Edits to a helical minibinder against a Lysobacter CBS domain-containing protein

The surface covered by the binder ran from the edge of a target sheet, across an exposed loop, to a group of short helices. It combined nonpolar patches with charged side chains and accessible backbone. The target was a CBS domain-containing protein from Lysobacter, and the binder had 65 residues and lay against it with two helices. All structures and binding outcomes here are predictions, with no experimental measurement behind them.

Target sequence: MSRSNTVRELIKRAPITTNPTDPLSEAYRLMREHDVSQLPVLDGGHIAGIVDESDILLHVYGDPKRFADPVSIAMVTRLELTPAGASLETLLPIFERGHVAMIAENGKLTGLITRVDLLDWLGSAVA

Starting binder sequence: MSEEIREEYEREKRAIYRRILRLIRRLEREGPDNAEARRQLDEAQDEDERLYERYRERAREAAAQ

Each design was compared with the baseline, meaning the best design up to that point.

The first design made the edit Y17N in helix 1, and the predicted outcome was a decline in binding. The tyrosine had rested against target P20, A48 and M75 and hydrogen-bonded to target D43. The much shorter asparagine probably could not span that patch, although the variant could not be placed reliably enough to confirm this.

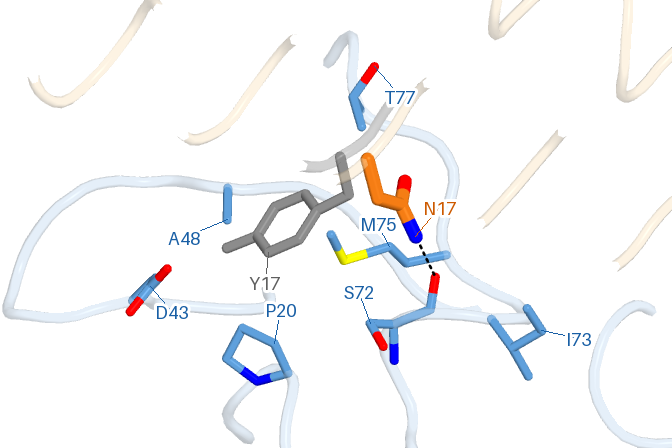
Y17N near target P20, D43, A48 and M75, with the old side chain in gray, the new one in orange and target residues in blue. Dashes in these pictures mark polar contacts in a single prediction; the text goes by what most predictions agree on, which may be fewer bonds.

The combination of K13R and E28D in helix 1 with Y52F in helix 2 was predicted to be about neutral. R13 kept the lysine's contact with target I73 and its hydrogen bond to the M75 backbone, and added a bond to the I73 backbone. D28 still bonded to target H46. F52 stayed against target D55, A74 and V76 but lacked the hydroxyl that had bonded to D55. Binder D48 also lost part of its hold on target T77. Gains and losses may have cancelled, and the baseline was unchanged.

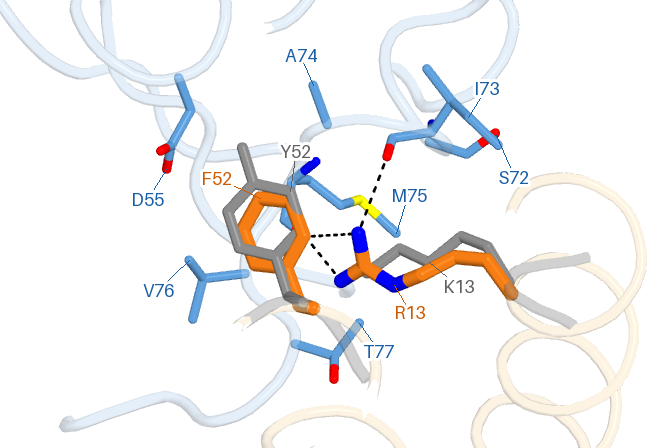
Y52F and K13R beside target D55, I73, A74, M75 and V76.

Adding R14E, Y55L and A59P was expected to weaken binding. Binder R14 had made no lasting contact, whereas in helix 2 Y55 had hydrogen-bonded to target H59 and A59 had touched target L58. Leucine cannot form that bond, and proline tends to disrupt a helix. Either could have contributed, but the variant's placement was uncertain.

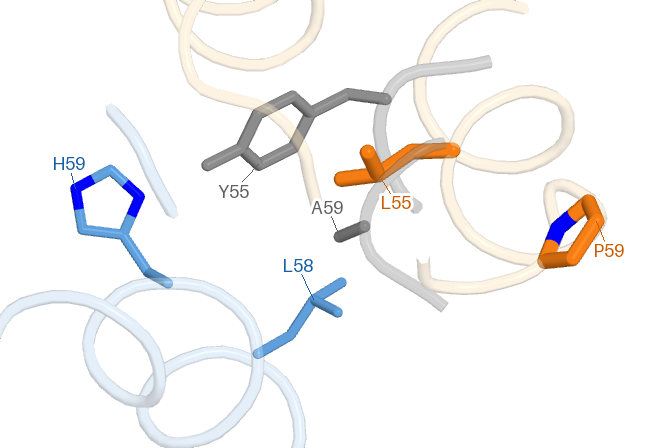
Y55L and A59P next to target L58 and H59.

Against the baseline, the design with L21G, E28A and Y52D ranked far lower for predicted binding. Binder L21 had only grazed target D43, E28 had bonded to target H46, and Y52 had covered target D55, A74 and V76. No dependable complex emerged. Plausibly, glycine loosened helix 1, alanine gave up the histidine contact, and aspartate put a negative charge beside target D55 where a ring had been.

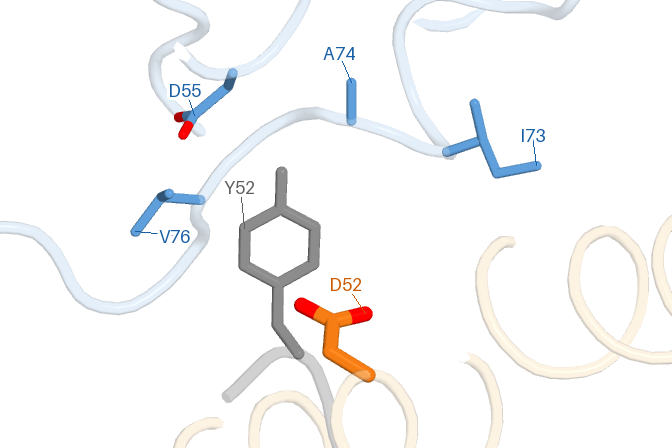
Y52D facing target D55, A74 and V76.

With Q45K alone, affinity was predicted to fall sharply. This helix 2 glutamine had hydrogen-bonded to the backbone of target T77 while lying along target R78. Lysine replaced a neutral amide with a positive charge next to that arginine. Repulsion and loss of the bond were likely causes, though the variant had no well-defined binding position.

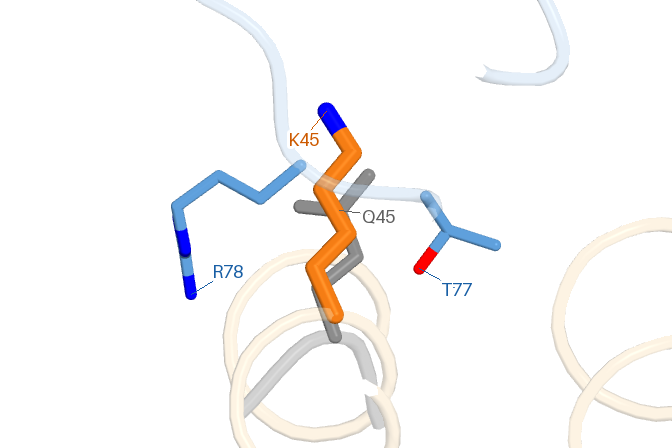
Q45K near target T77 and R78, with the variant laid onto the earlier design's pose.

The next design combined Y9F, Y17W and D48E, and the computed result was a large decline. Phenylalanine lacked the hydroxyl with which binder Y9 had bonded to the target I73 backbone. Tryptophan added bulk by target P20, A48 and M75, and glutamate lengthened a side chain that had bonded to both the backbone and side chain of target T77. Each could have upset a close fit, but without a trustworthy model their effects could not be separated.

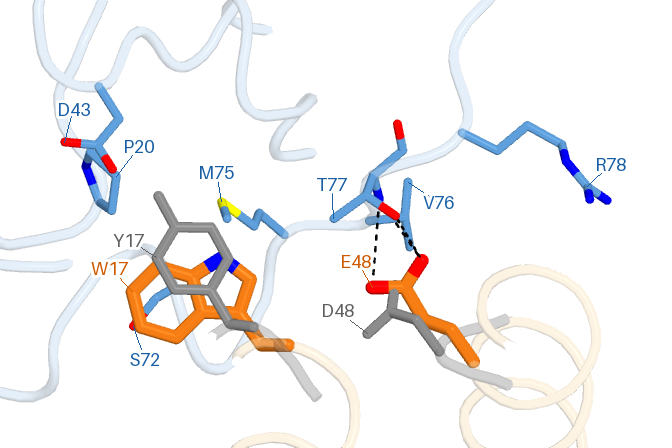
Y17W and D48E among target P20, D43, M75 and T77.

The single edit Y9V was predicted to be detrimental. The helix 1 tyrosine had both leaned on target I73 and bonded to its backbone. Valine is too short to reproduce the ring's contact and has no hydroxyl. The new arrangement was unresolved, but the result suggested that this position needed reach, a hydrogen-bonding tip, or both.

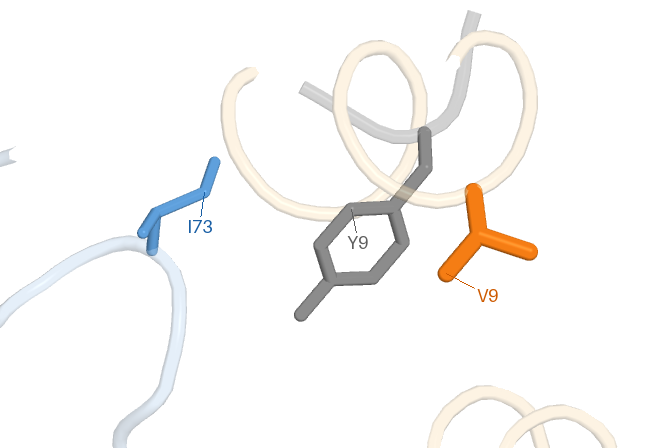
Y9V beside target I73.

Introducing D46Y in helix 2 was expected to make binding weaker. Binder D46 had formed a salt bridge with target R78, as had its neighbors D42 and E49. The variant did not settle into a clear pose. Although aromatic rings can stack with arginine, tyrosine apparently did not make up for the lost charge.

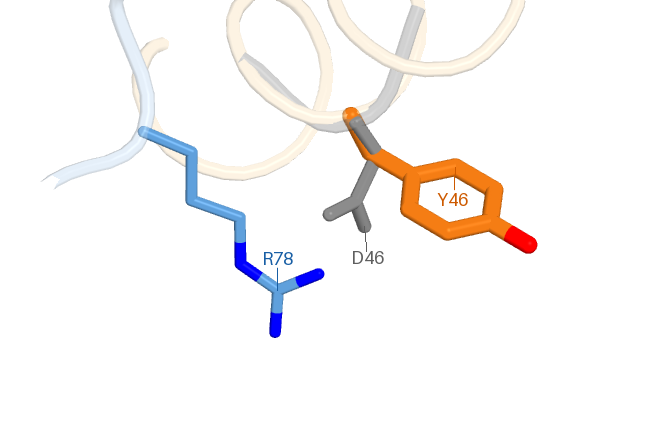
D46Y next to target R78.

The design carrying R14E, E28D and A59L ranked above the baseline for predicted binding and replaced it. Position 14 still made no lasting contact. D28 remained against target H46 without the glutamate's hydrogen bond, and L59 offered target L58 a larger nonpolar partner than alanine had. Elsewhere, binder R6 and Y52 lost their hydrogen bonds to target H59 and D55, respectively, and binder E10 lost its salt bridge with target R66. Better contact between the leucines may have helped, but no edit was isolated, and the contacts did not clearly explain the gain.

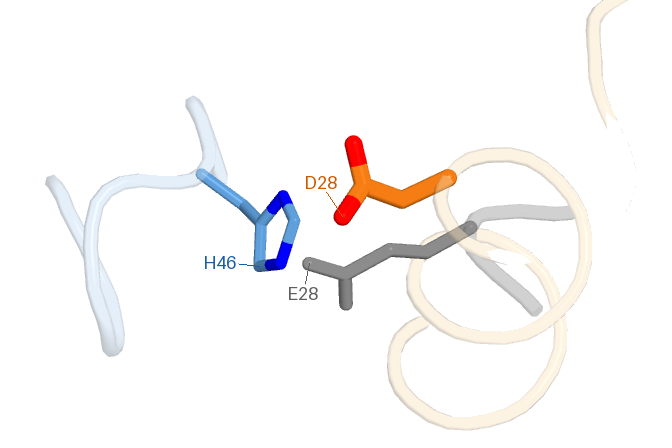
E28D beside target H46.

With I20N, D42W and R56M, affinity was predicted to drop steeply. Binder I20 had sat against target T77, and D42 had held target R78 through a salt bridge and a backbone hydrogen bond. Binder R56 had paired with target D55 while touching L58. The edits made a nonpolar contact polar and removed the charges behind those salt bridges. Together these losses could account for the drop, though no reliable pose was obtained.

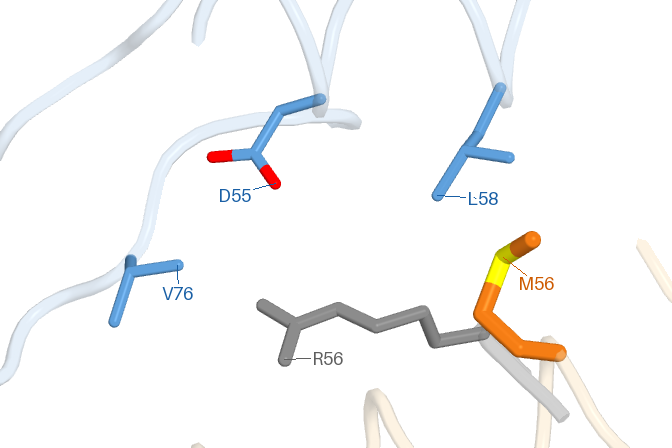
R56M near target D55, L58 and V76.

The edit Y17K was then made alone, and the predicted outcome was a large decline. In this baseline the tyrosine bonded to target D43 and lay against A48 and M75. Lysine might have paired with D43, but the variant could not be positioned with confidence. A flexible, charged side chain may have been a poor match for the nonpolar part of this patch.

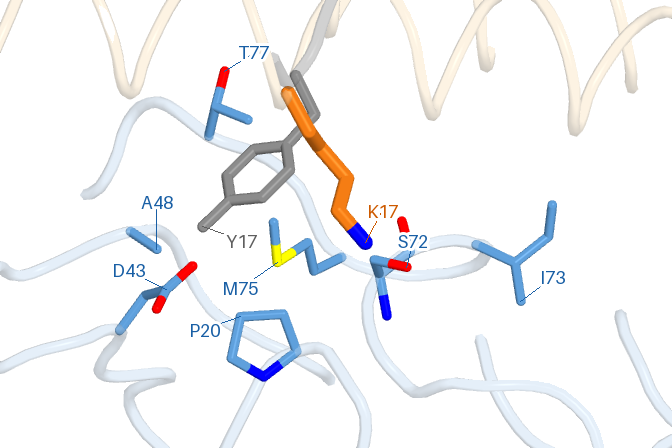
Y17K near target D43, A48 and M75, with the variant laid onto the earlier design's pose.

The helix 1 edits E3R, R6M and Y17N were together predicted to be beneficial, and this design became the baseline. Position 3 had no stable contact before or after. M6 kept the contact with target R66 and removed the like-charge pairing there, at the cost of a salt bridge with target D69. N17 gave up target D43 and A48, stayed against M75 and bonded to the S72 backbone. Binder Y55 also bonded to target H59 again. Because Y17N alone had fared worse in the starting design, its effect may have depended on the other edits, or relief of repulsion at R66 may have outweighed its cost.

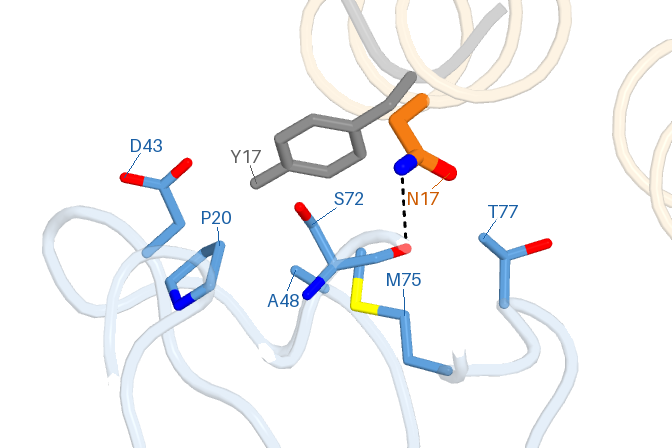
Y17N among target D43, A48, S72 and M75.

Adding L21S, I24L and R25K was expected to make binding much weaker. In the baseline, binder L21 lay against target D43, and I24 and R25 against target H46. Afterward S21 only brushed D43, L24 made marginal contact with target H46, I47 and A48, and K25 had no steady partner. Binder N17 also left target M75, although Q45 gained contact with target T77. Helix 1 appeared to have lost its close fit to the sheet edge, even though two of the edits were chemically mild.

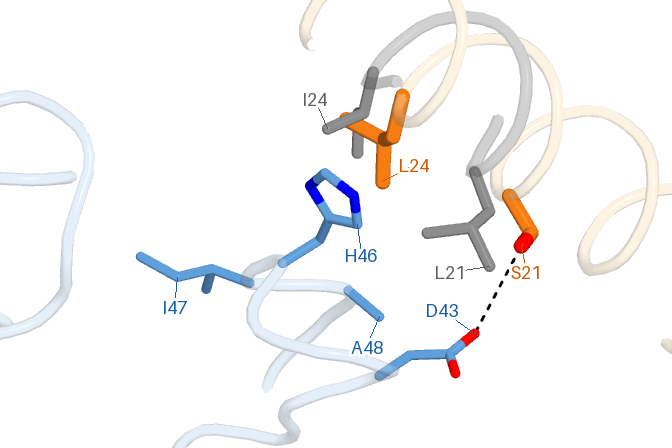
I24L and L21S opposite target D43, H46, I47 and A48.

Relative to the baseline, the design with R25H, E49D and A63V ranked far lower for predicted binding. H25 still touched target H46, D49 kept the salt bridge with target R78, and V63 still met target Y61. Binder M6 even gained contact with target H59. The contacts did not explain the decline.

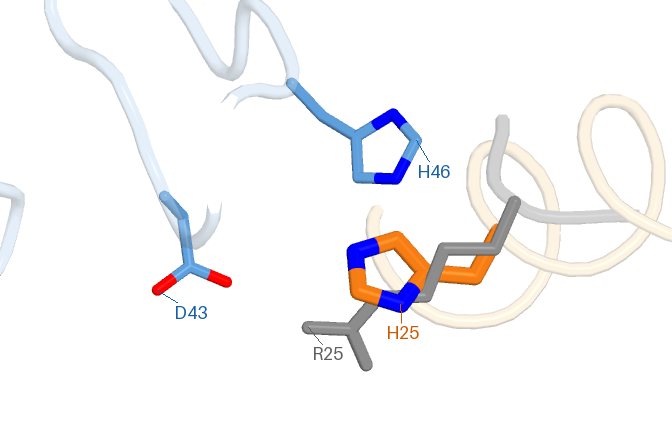
R25H near target D43 and H46.

With I20V alone, affinity was predicted to increase, and the edit was carried into the baseline. Valine kept the isoleucine's contact with target T77 using one carbon fewer. Binder Q45 gained contact with T77, while binder Y55 lost its hydrogen bond to target H59. The smaller branched side chain may have let both helices settle more closely around the threonine.

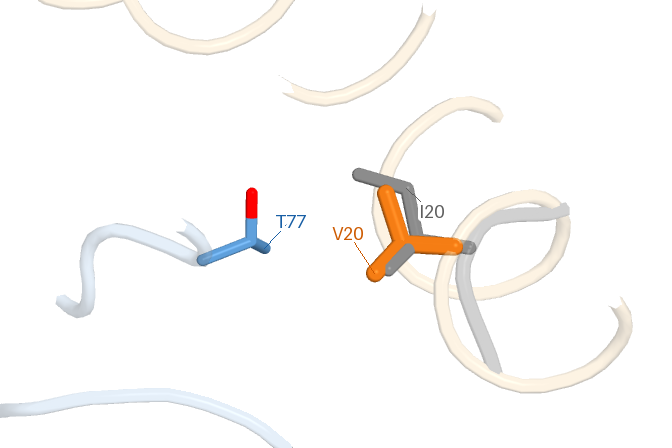
I20V against target T77.

The charge reversal E49R in helix 2 produced a large predicted decline. The glutamate had only marginal contact with target R78 in this baseline, yet the variant yielded no dependable complex. An arginine here probably repelled R78 and disturbed the acidic patch formed with binder D42 and D46.

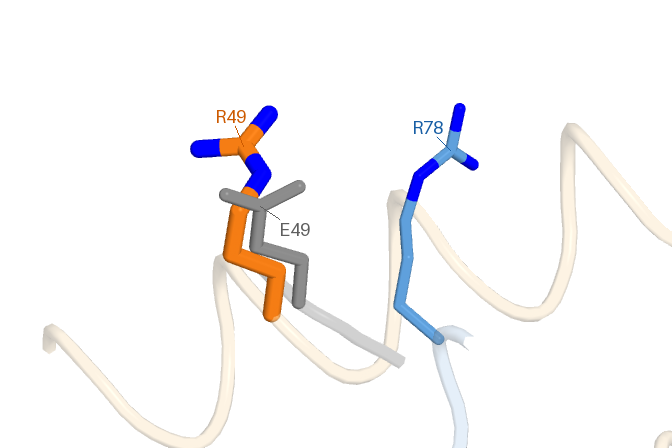
E49R next to target R78.

The best design overall was the one produced by I20V. It carried E3R, R6M, R14E, Y17N, I20V, E28D and A59L, had a confidently modelled interface, and ranked far above the start for predicted binding.

Final binder sequence: MSREIMEEYEREKEAINRRVLRLIRRLDREGPDNAEARRQLDEAQDEDERLYERYRERLREAAAQ

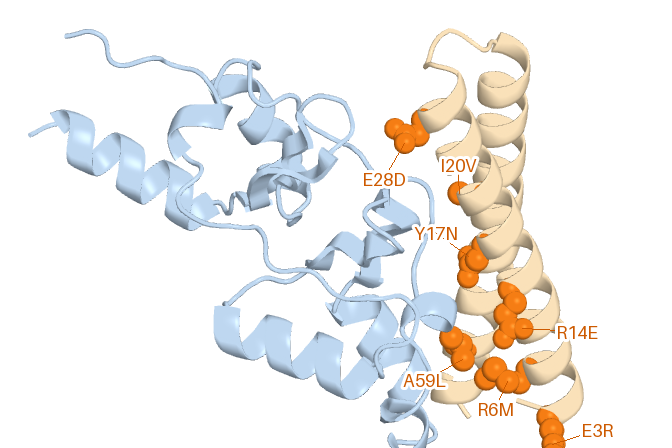
The whole final complex, with the target in pale blue, the binder in pale orange and side chains that differ from the start as orange spheres.

Overall, the predictions favored a binder that closely matched the target loop at T77 and R78. Binder D42 and D46 supplied negative charge to R78, Q45 and D48 hydrogen-bonded to T77, and a small branched residue suited position 20. Along target S72 to V76, the best design used Y9, K13, N17 and Y52 to combine nonpolar contact with hydrogen bonds to the backbone. The value of N17 was uncertain, since it appeared in an improved design only alongside other edits.

At the edges, the favored design kept binder L21, I24 and R25 against target D43 and H46, paired R56 with target D55, set L59 against target L58, and placed uncharged M6 by target R66. These preferences were less certain because the positions were only edited in groups. The single edits argued most directly against positive charge at binder positions 45 and 49 near target R78, lysine at position 17, tyrosine in place of D46, and valine in place of Y9.